Designing a minibinder against a HIT family protein

The target is a HIT family protein from Candidatus Hepatoplasma crinochetorum.

Target sequence: MEKEIFLKIIEGKTEALKLYEDNLLIVIMDIYPFNPGHILIIPKIWKENIYQEDDKTILALFKTAKKISDLQEKKLKAKGTKILFNNGAFAGQKVFHTHMHIIPFFDGQTSQRLNNLSIEEIYQMLKK

Starting binder sequence: MREEIDAVADALAAALGLSMEQRNRIARRAAERAGGGDPRAVAVELHREVFRRRPLLSEDQYSDMMHGLERAAREEFGLSDDEIYRLAREAQ

In silico complex, binder last:
């Protein structure tokens, strides 16, 4: 079976800009960010979407999402974050492996500045 | 590669209500910046064209276009997942 991109990243077969990893989750930069610093939180055990996830994993996802939102505020000056799952193709799911989007939002001045930076530069800001 | 350039230009034109002249200008620019057909360079320039316009797109339109580009890079241009990840980072 040909593995999808998130499984390849979890197995170390494809590089990603990783911010955090534990036994349950991996946290990476989205390479198609809607805004600078758009982050994905991905359970390491494959399930198609949130409908198949157990409560322990769902709790871990949201606890981690809060930490990532705090990081985006502190390191990037995000003024707010959108936290969402796309569950099912009709809802915009493109990779059928559960992942939570944490999308930061900025005032105009910060947005203009961050949009001049590469994804690698944003990643380094988040790591520091 | 011309087909993928035209597909992206058409998608942007439909999403943004562009004239045929505006659509053709996008396609011509992508072809010129890619330097005559190196698949990786074409992929980078197409990603740049969509990324540059993301504030004008809905989240769904942007996601559809970027994943379409990813699929084309893999299936039509023969790029590996590692190459696709690197070029997507480069295009930003």
């Amino acid at each position: 079976m040909e593995k999808e991109i998130f499984l390849k990243i979890i197995e170390g077969k494809t590089e990603a800009l990783k911010l955090y990893e534990d036994n349950l989750l991996i946290v990476i930069m989205d390479i198609y960010p809607f805004n600078p610093g758009h982050i994905l939180i991905i359970p390491k055990i494959w399930k198609e979407n949130i409908y198949q996830e157990d409560d322990k994993t769902i709790l871990a996802l949201f606890k981690t999402a809060k930490k990532i939102s705090d990081l985006q505020e502190k390191k990037l000056k995000a003024k707010g974050t959108k936290i969402l799952f796309n569950n099912g193709a009709f809802a915009g799911q493109k990779v059928f492996h559960t992942h939570m989007h944490i999308i930061p939002f900025f005032d105009g001045q910060t947005s203009q500045r961050l949009n001049n930076l590469s994804i690698e530069e944003i990643y380094q800001m988040l790591k520091k | 590669m011309r087909e993928e350039i035209d597909a992206v230009a058409d998608a942007l034109a439909a999403a943004l209500g562009l004239s045929m002249e505006q659509r053709n200008r996008i396609a011509r620019r992508a072809a010129e910046r890619a330097g005559g057909g190196d698949p990786r360079a074409v992929a980078v320039e197409l990603h740049r064209e969509v990324f540059r316009r993301r504030p004008l797109l809905s989240e769904d339109q942007y996601s559809d276009m970027m994943h379409g580009l990813e699929r084309a890079a893999r299936e039509e241009f023969g790029l590996s997942d590692d190459e696709i990840y690197r070029l997507a980072r480069e295009a930003q």

Every structure described here, and every gain, loss or tie in binding, is a computed estimate rather than a measurement.

Will E76D let the binder engage the target more strongly? No, it is predicted to bind less strongly than the starting design. The binder's E76, in helix 4, makes no lasting contact with the target, yet with aspartate there the complex cannot be modelled reliably. Aspartate generally suits a helix less well than glutamate, which may matter, but the contacts offer no explanation. We keep the starting design.

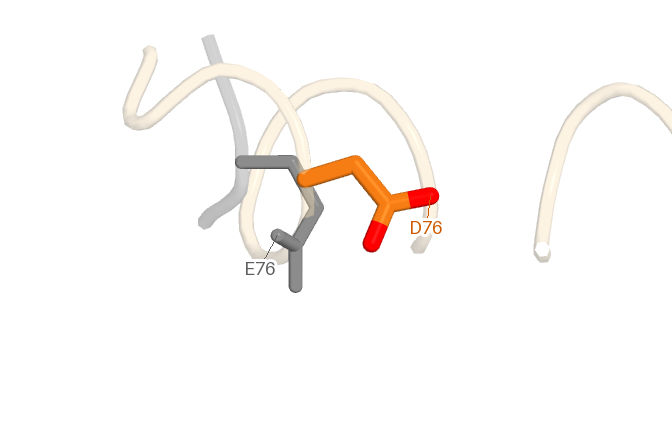
The binder's E76D, with the old side chain in gray and the new one in orange; target residues, blue in the close-ups, are too distant to appear here. Dashes in these pictures mark polar contacts in a single prediction; the text counts only contacts that most of the models share.

Which word fits the predicted binding of the L56E design, stronger or weaker? Weaker. The binder's L56, in helix 3, also has no regular partner on the target, and the mutant's placement is again uncertain. Replacing a hydrophobic side chain with a charged one might disturb the binder's own fold, though that is a guess. L56 stays.

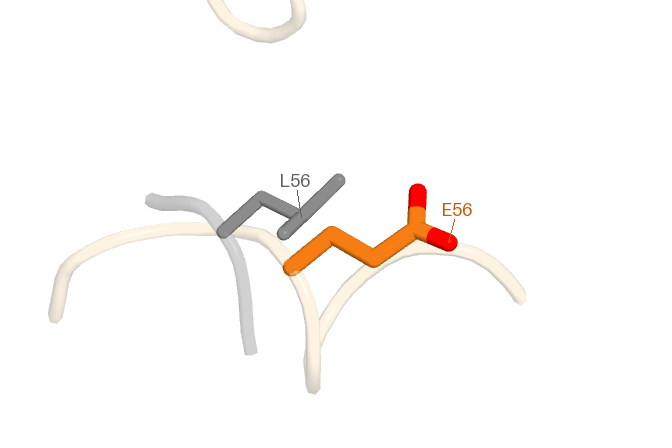
The binder's L56E, with no target residue near enough to show.

Is there any binding penalty from D64L? Yes, a large one is predicted. In the starting design, D64 on helix 4 forms a salt bridge with the target's K94. Leucine has no charge to offer that lysine, and no dependable binding arrangement emerges for the mutant. This suggests that the charge pair helps hold the binder in place, and we retain D64.

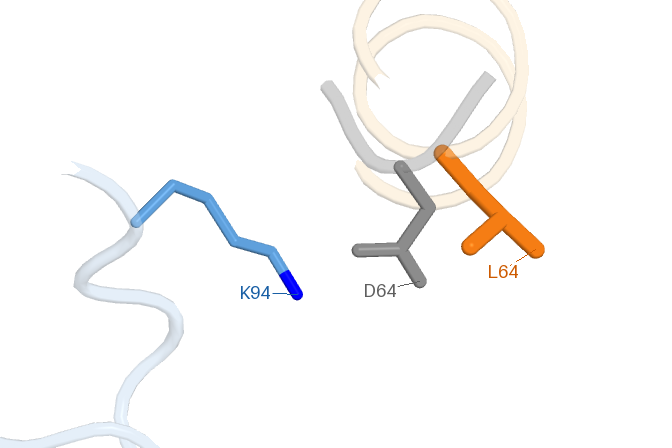
The binder's D64L beside the target's K94.

How would you sum up the effect of making E70V, D81P and R89K together? Reduced predicted binding. Beforehand, the binder's E70 in helix 4 lies against the target's Y32 and hydrogen bonds to it. In helix 5, D81 touches the target's I5 and pairs with its K8, while R89 rests on the target's L17, I119 and E120, forming a salt bridge with that glutamate.

The mutant cannot be placed with confidence, so its contacts are unknown. Valine's side chain cannot hydrogen bond, proline removes a charge and constrains the backbone, and lysine has less reach than arginine. Any of these could contribute, and all three mutations are dropped.

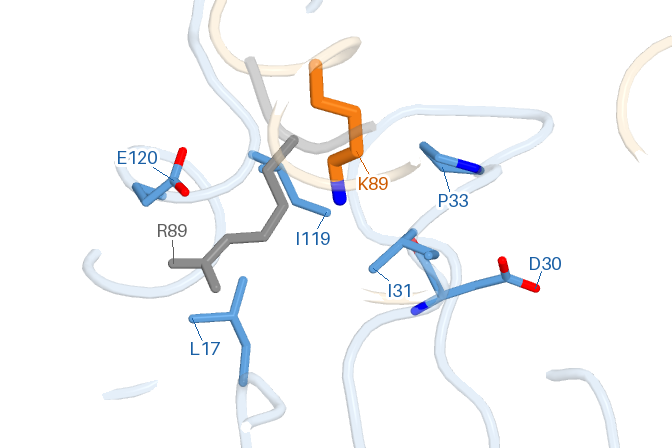
The binder's R89K, with the variant overlaid on the earlier design's pose, among target residues including L17, I119 and E120.

If Q22E is made, would you expect a stronger or a weaker binder? Stronger, according to the prediction. Position 22 lies in the binder's helix 2, and neither glutamine nor glutamate keeps in contact with the target, so the interface does not account for the gain. The Q22E design becomes the best design so far, and we build on it.

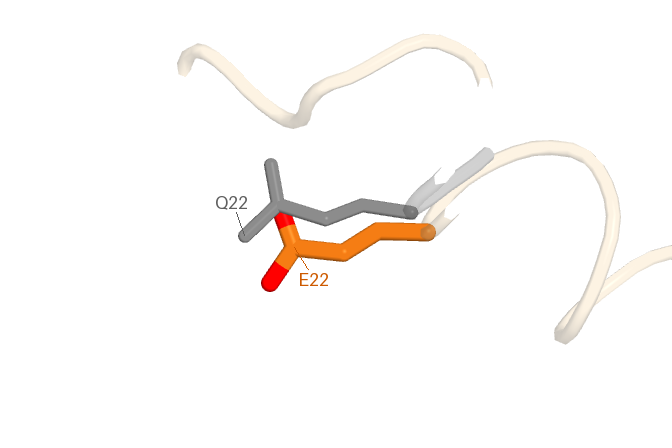
The binder's Q22E, with no target residue within drawing range.

Will E59M give the binder a firmer hold on the target? Yes, the predicted hold is firmer. In the best design so far, E59 on helix 4 leans on the target's F34 and forms a salt bridge with its K82. Methionine gives up the salt bridge and stays against F34. Apparently a flexible, nonpolar side chain beside that aromatic ring is worth more than the charge pair. E59M is carried forward with Q22E.

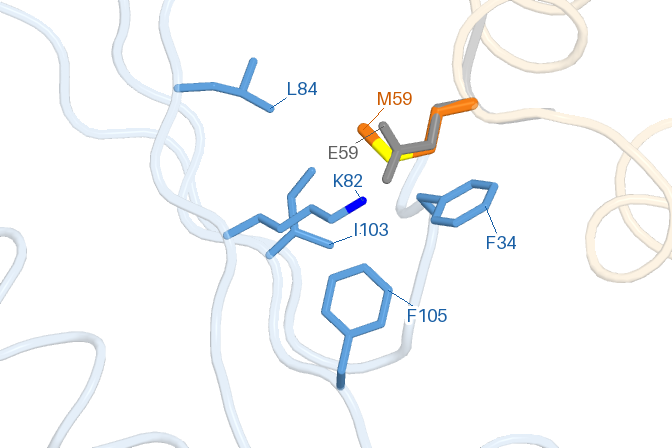
The binder's E59M near the target's F34, K82, L84, I103 and F105.

Stronger or weaker: which describes a design combining R54T, Y62H and H67K? Weaker, as computed. The binder's R54, in helix 3, hydrogen bonds to the target's N115 and F34 backbone, whereas the shorter threonine simply touches F34. In helix 4, Y62 covers the target's Y32, P33 and F34 and bonds to the P33 backbone; histidine bonds to the Y32 and P33 backbones but nestles only against F34. The binder's H67 touches the target's Y32 and K94, while lysine keeps only K94, a neighbour of like charge.

Elsewhere, the target's Y32 picks up the binder's H47 and F51 but loses its hydrogen bond to E70. Lost reach, reduced packing and repulsion are all plausible causes, and we cannot separate them. None of these mutations is kept.

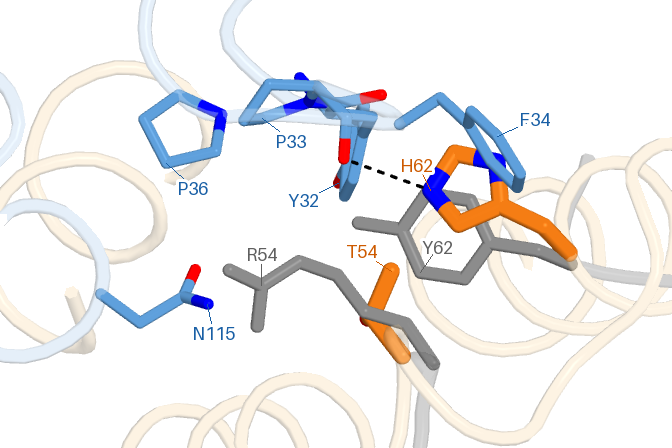
The binder's Y62H and R54T with the target's Y32, P33, F34, P36 and N115.

Does making A30V, Y62F and Y85F together cost any binding? No, it brings a predicted bonus. Position 30, in the binder's helix 2, has no persistent target contact before or after. F62 loses the tyrosine's hydrogen bond but still covers the target's Y32, P33 and F34. In helix 5, Y85 touches the target's I5, I9, A16 and I31, while F85 shifts to E15, A16, L17 and I31.

The binder's F51 and R54 also gain contacts along the target's P33 and F34, and its H67 leaves the target's Y32. These largely nonpolar patches may prefer rings without hydroxyl groups, but no single mutation can claim the credit. All three join the best design so far.

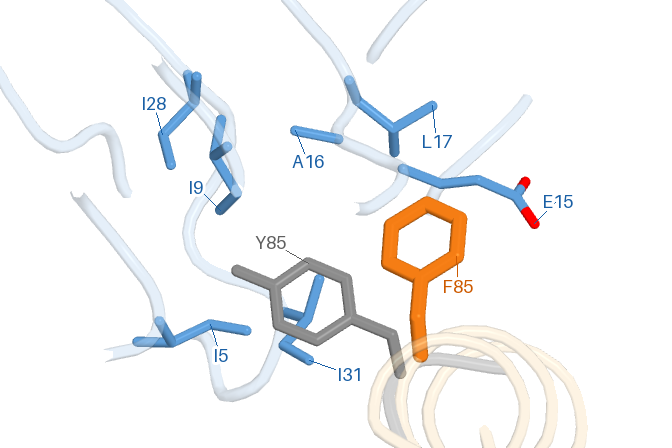
The binder's Y85F among target residues including I5, I9, E15, A16, L17 and I31.

What, in short, does E70Y do to binding? It enhances it in the prediction. The binder's glutamate both touches the target's Y32 and hydrogen bonds to it, and tyrosine keeps only the packing. Meanwhile the binder's H47 comes to rest on Y32 and supplies a hydrogen bond, its R74 gains a salt bridge with the target's E2, and its F51 slips off the target's P33. A reasonable reading is that Y32 benefits from aromatic neighbours while another residue meets its polar needs. E70Y is carried forward.

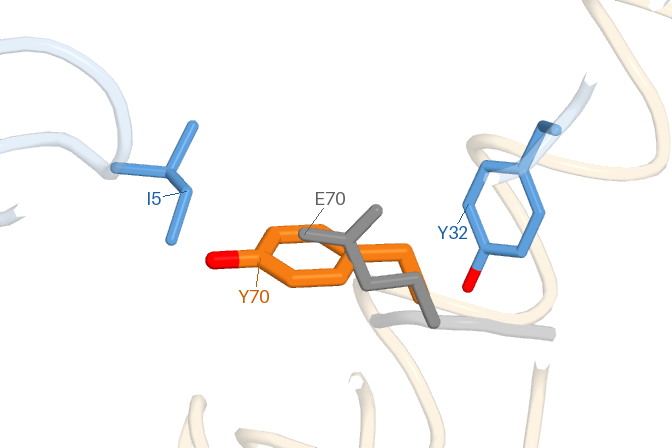
The binder's E70Y beside the target's I5 and Y32.

With H67V, would you call the result a stronger or a weaker binder? A weaker one, by prediction. Histidine and valine at this helix 4 position both touch the target's K94. Farther away, the binder's F85 trades the target's E15 and A16 for I5 and T14, and the binder's R89 gains a salt bridge with E15. These shifts do not clearly explain the loss, though valine's branched side chain may sit poorly in the helix. H67 stays.

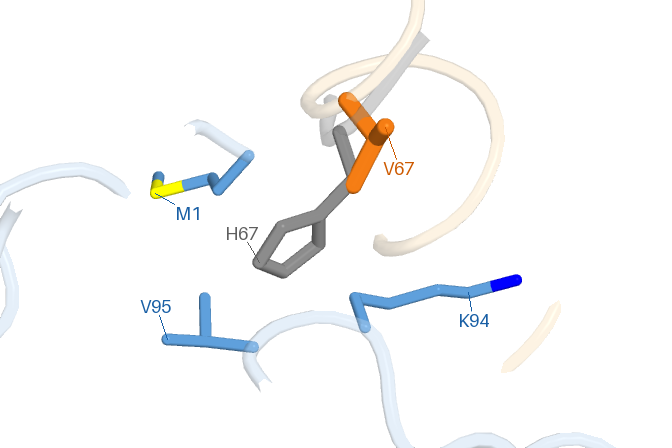
The binder's H67V near the target's M1, K94 and V95.

Will F85M make the binder engage more strongly? No, about as strongly in the model. The binder's F85 spans the target's E15, A16, L17 and I31, and methionine keeps only I31. In possible compensation, the binder's H67 and Y70 reach the target's M1, its R54 bonds to the target's F34 backbone, and its D81 and D82 no longer sit close to the target's like-charged E2 and E15. A ring seems dispensable here, but with nothing gained we retain F85.

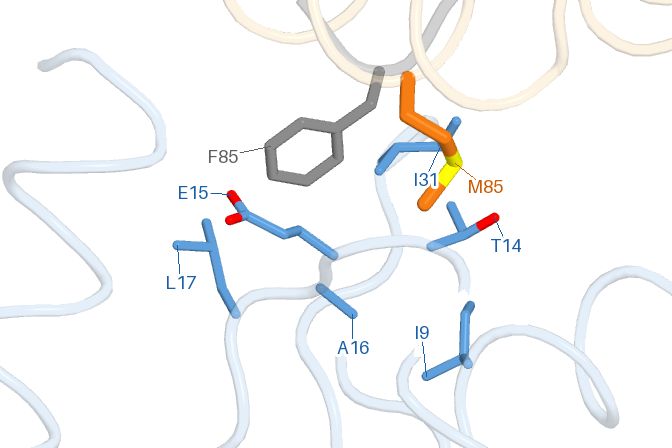
The binder's F85M with target residues including E15, A16, L17 and I31.

Which word suits the binding of the D82E design, stronger or weaker? Neither; it is predicted to be about equal. The binder's D82, in helix 5, touches the target's T14 and hydrogen bonds to the backbone of its E15, close to that residue's negative charge. The longer glutamate stays against T14 and bonds to it instead, while the binder's F85 moves from the target's E15, A16 and L17 to I5, I9 and T14. It looks like an even exchange, and D82 stays.

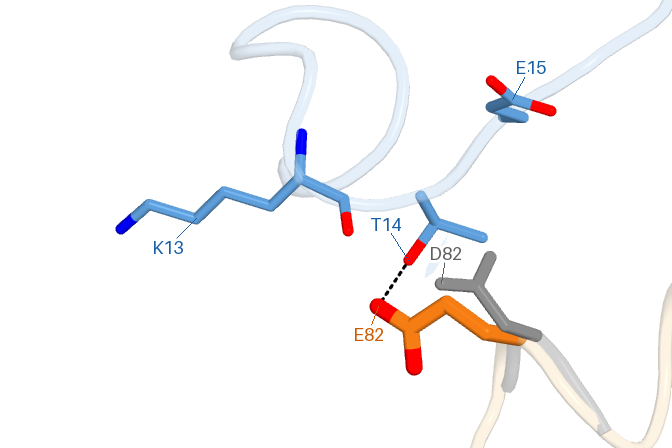
The binder's D82E beside the target's K13, T14 and E15.

Is there a binding penalty from M59F? None is predicted, and no bonus either. By now the binder's M59 lies against the target's F34 and I103. Phenylalanine keeps both and adds the target's H101. Since both nonpolar residues fare alike, and methionine improved on glutamate, hydrophobic character seems to matter more here than exact shape. We keep M59.

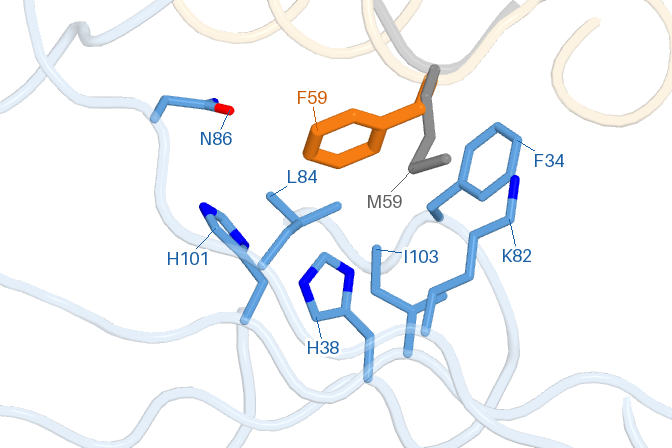
The binder's M59F among target residues including F34, H101 and I103.

How would you summarise the consequence of A88W? Binding is computed to fall. Alanine at this helix 5 position fits against the target's I31 and Y32, and the much larger tryptophan finds no additional partner. The binder's F51 switches from the target's Y32 to P33, and its R54 gains a bond to the target's F34 backbone. The bulk probably crowds a spot that alanine already fills well enough, and A88 stays.

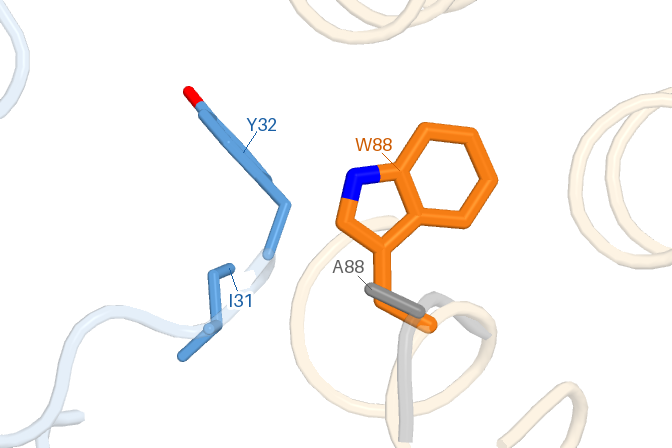
The binder's A88W against the target's I31 and Y32.

If F62W is made, is the result a stronger or a weaker binder? Neither; the prediction is comparable to before. Like the binder's phenylalanine, tryptophan covers the target's Y32, P33 and F34, and it adds a hydrogen bond to the Y32 backbone. Covering this loop appears to count for more than bonding to it. F62 is retained.

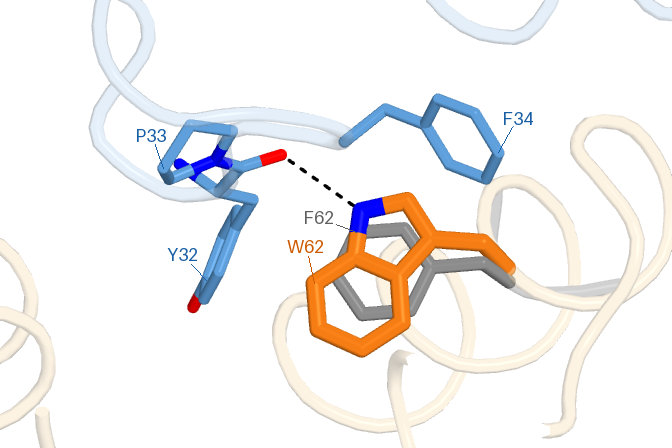
The binder's F62W with the target's Y32, P33 and F34.

Will F85R let the binder engage the target more strongly? No, less strongly, as modelled. Arginine keeps the contact with the target's I31 and bonds to its E15 backbone, but gives up the ring's packing against E15, A16 and L17. The binder's F62 also loses the target's P33. Methionine shed the same packing at position 85 without a net penalty, so the likelier trouble is a charge in a mostly nonpolar patch, or the disturbance at F62. The mutation is dropped.

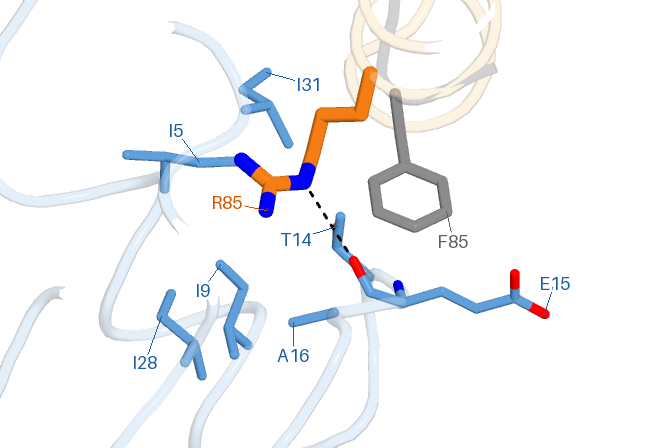
The binder's F85R among target residues including E15, A16 and I31.

The best design overall carries Q22E, A30V, E59M, Y62F, E70Y and Y85F. It is predicted to bind far better than the starting design, with a confidently modelled interface.

Final binder sequence: MREEIDAVADALAAALGLSMEERNRIARRVAERAGGGDPRAVAVELHREVFRRRPLLSMDQFSDMMHGLYRAAREEFGLSDDEIFRLAREAQ

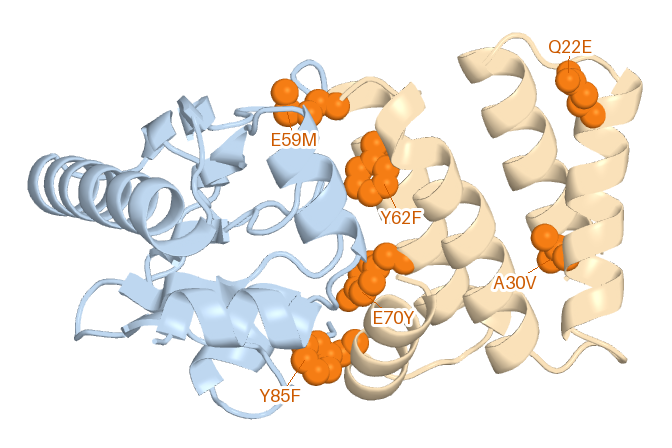
The whole final complex, with the target in pale blue, the binder in pale orange and the side chains that differ from the start as orange spheres.

So what does this target want from a binder? The predictions favor nonpolar and aromatic cover for its loop from I31 to F34. On the binder, that means methionine or phenylalanine at 59, phenylalanine or tryptophan at 62, tyrosine at 70, phenylalanine or methionine at 85, and a small alanine at 88, with H47, F51 and M66 also gathered around the target's Y32.

Around that centre, the predictions favor keeping the binder's D64 and H67 against the target's K94. The best model also pairs the binder's R54, D81 and R89 with the target's N115, K8 and E120, respectively, although these positions were changed only in groups. Either acidic residue serves at binder position 82, and away from the interface E22, L56 and E76 are preferred for reasons the contacts do not reveal. The predictions argue against valine at 67, arginine at 85, tryptophan at 88 and, most strongly, trading the charge at 64 for leucine.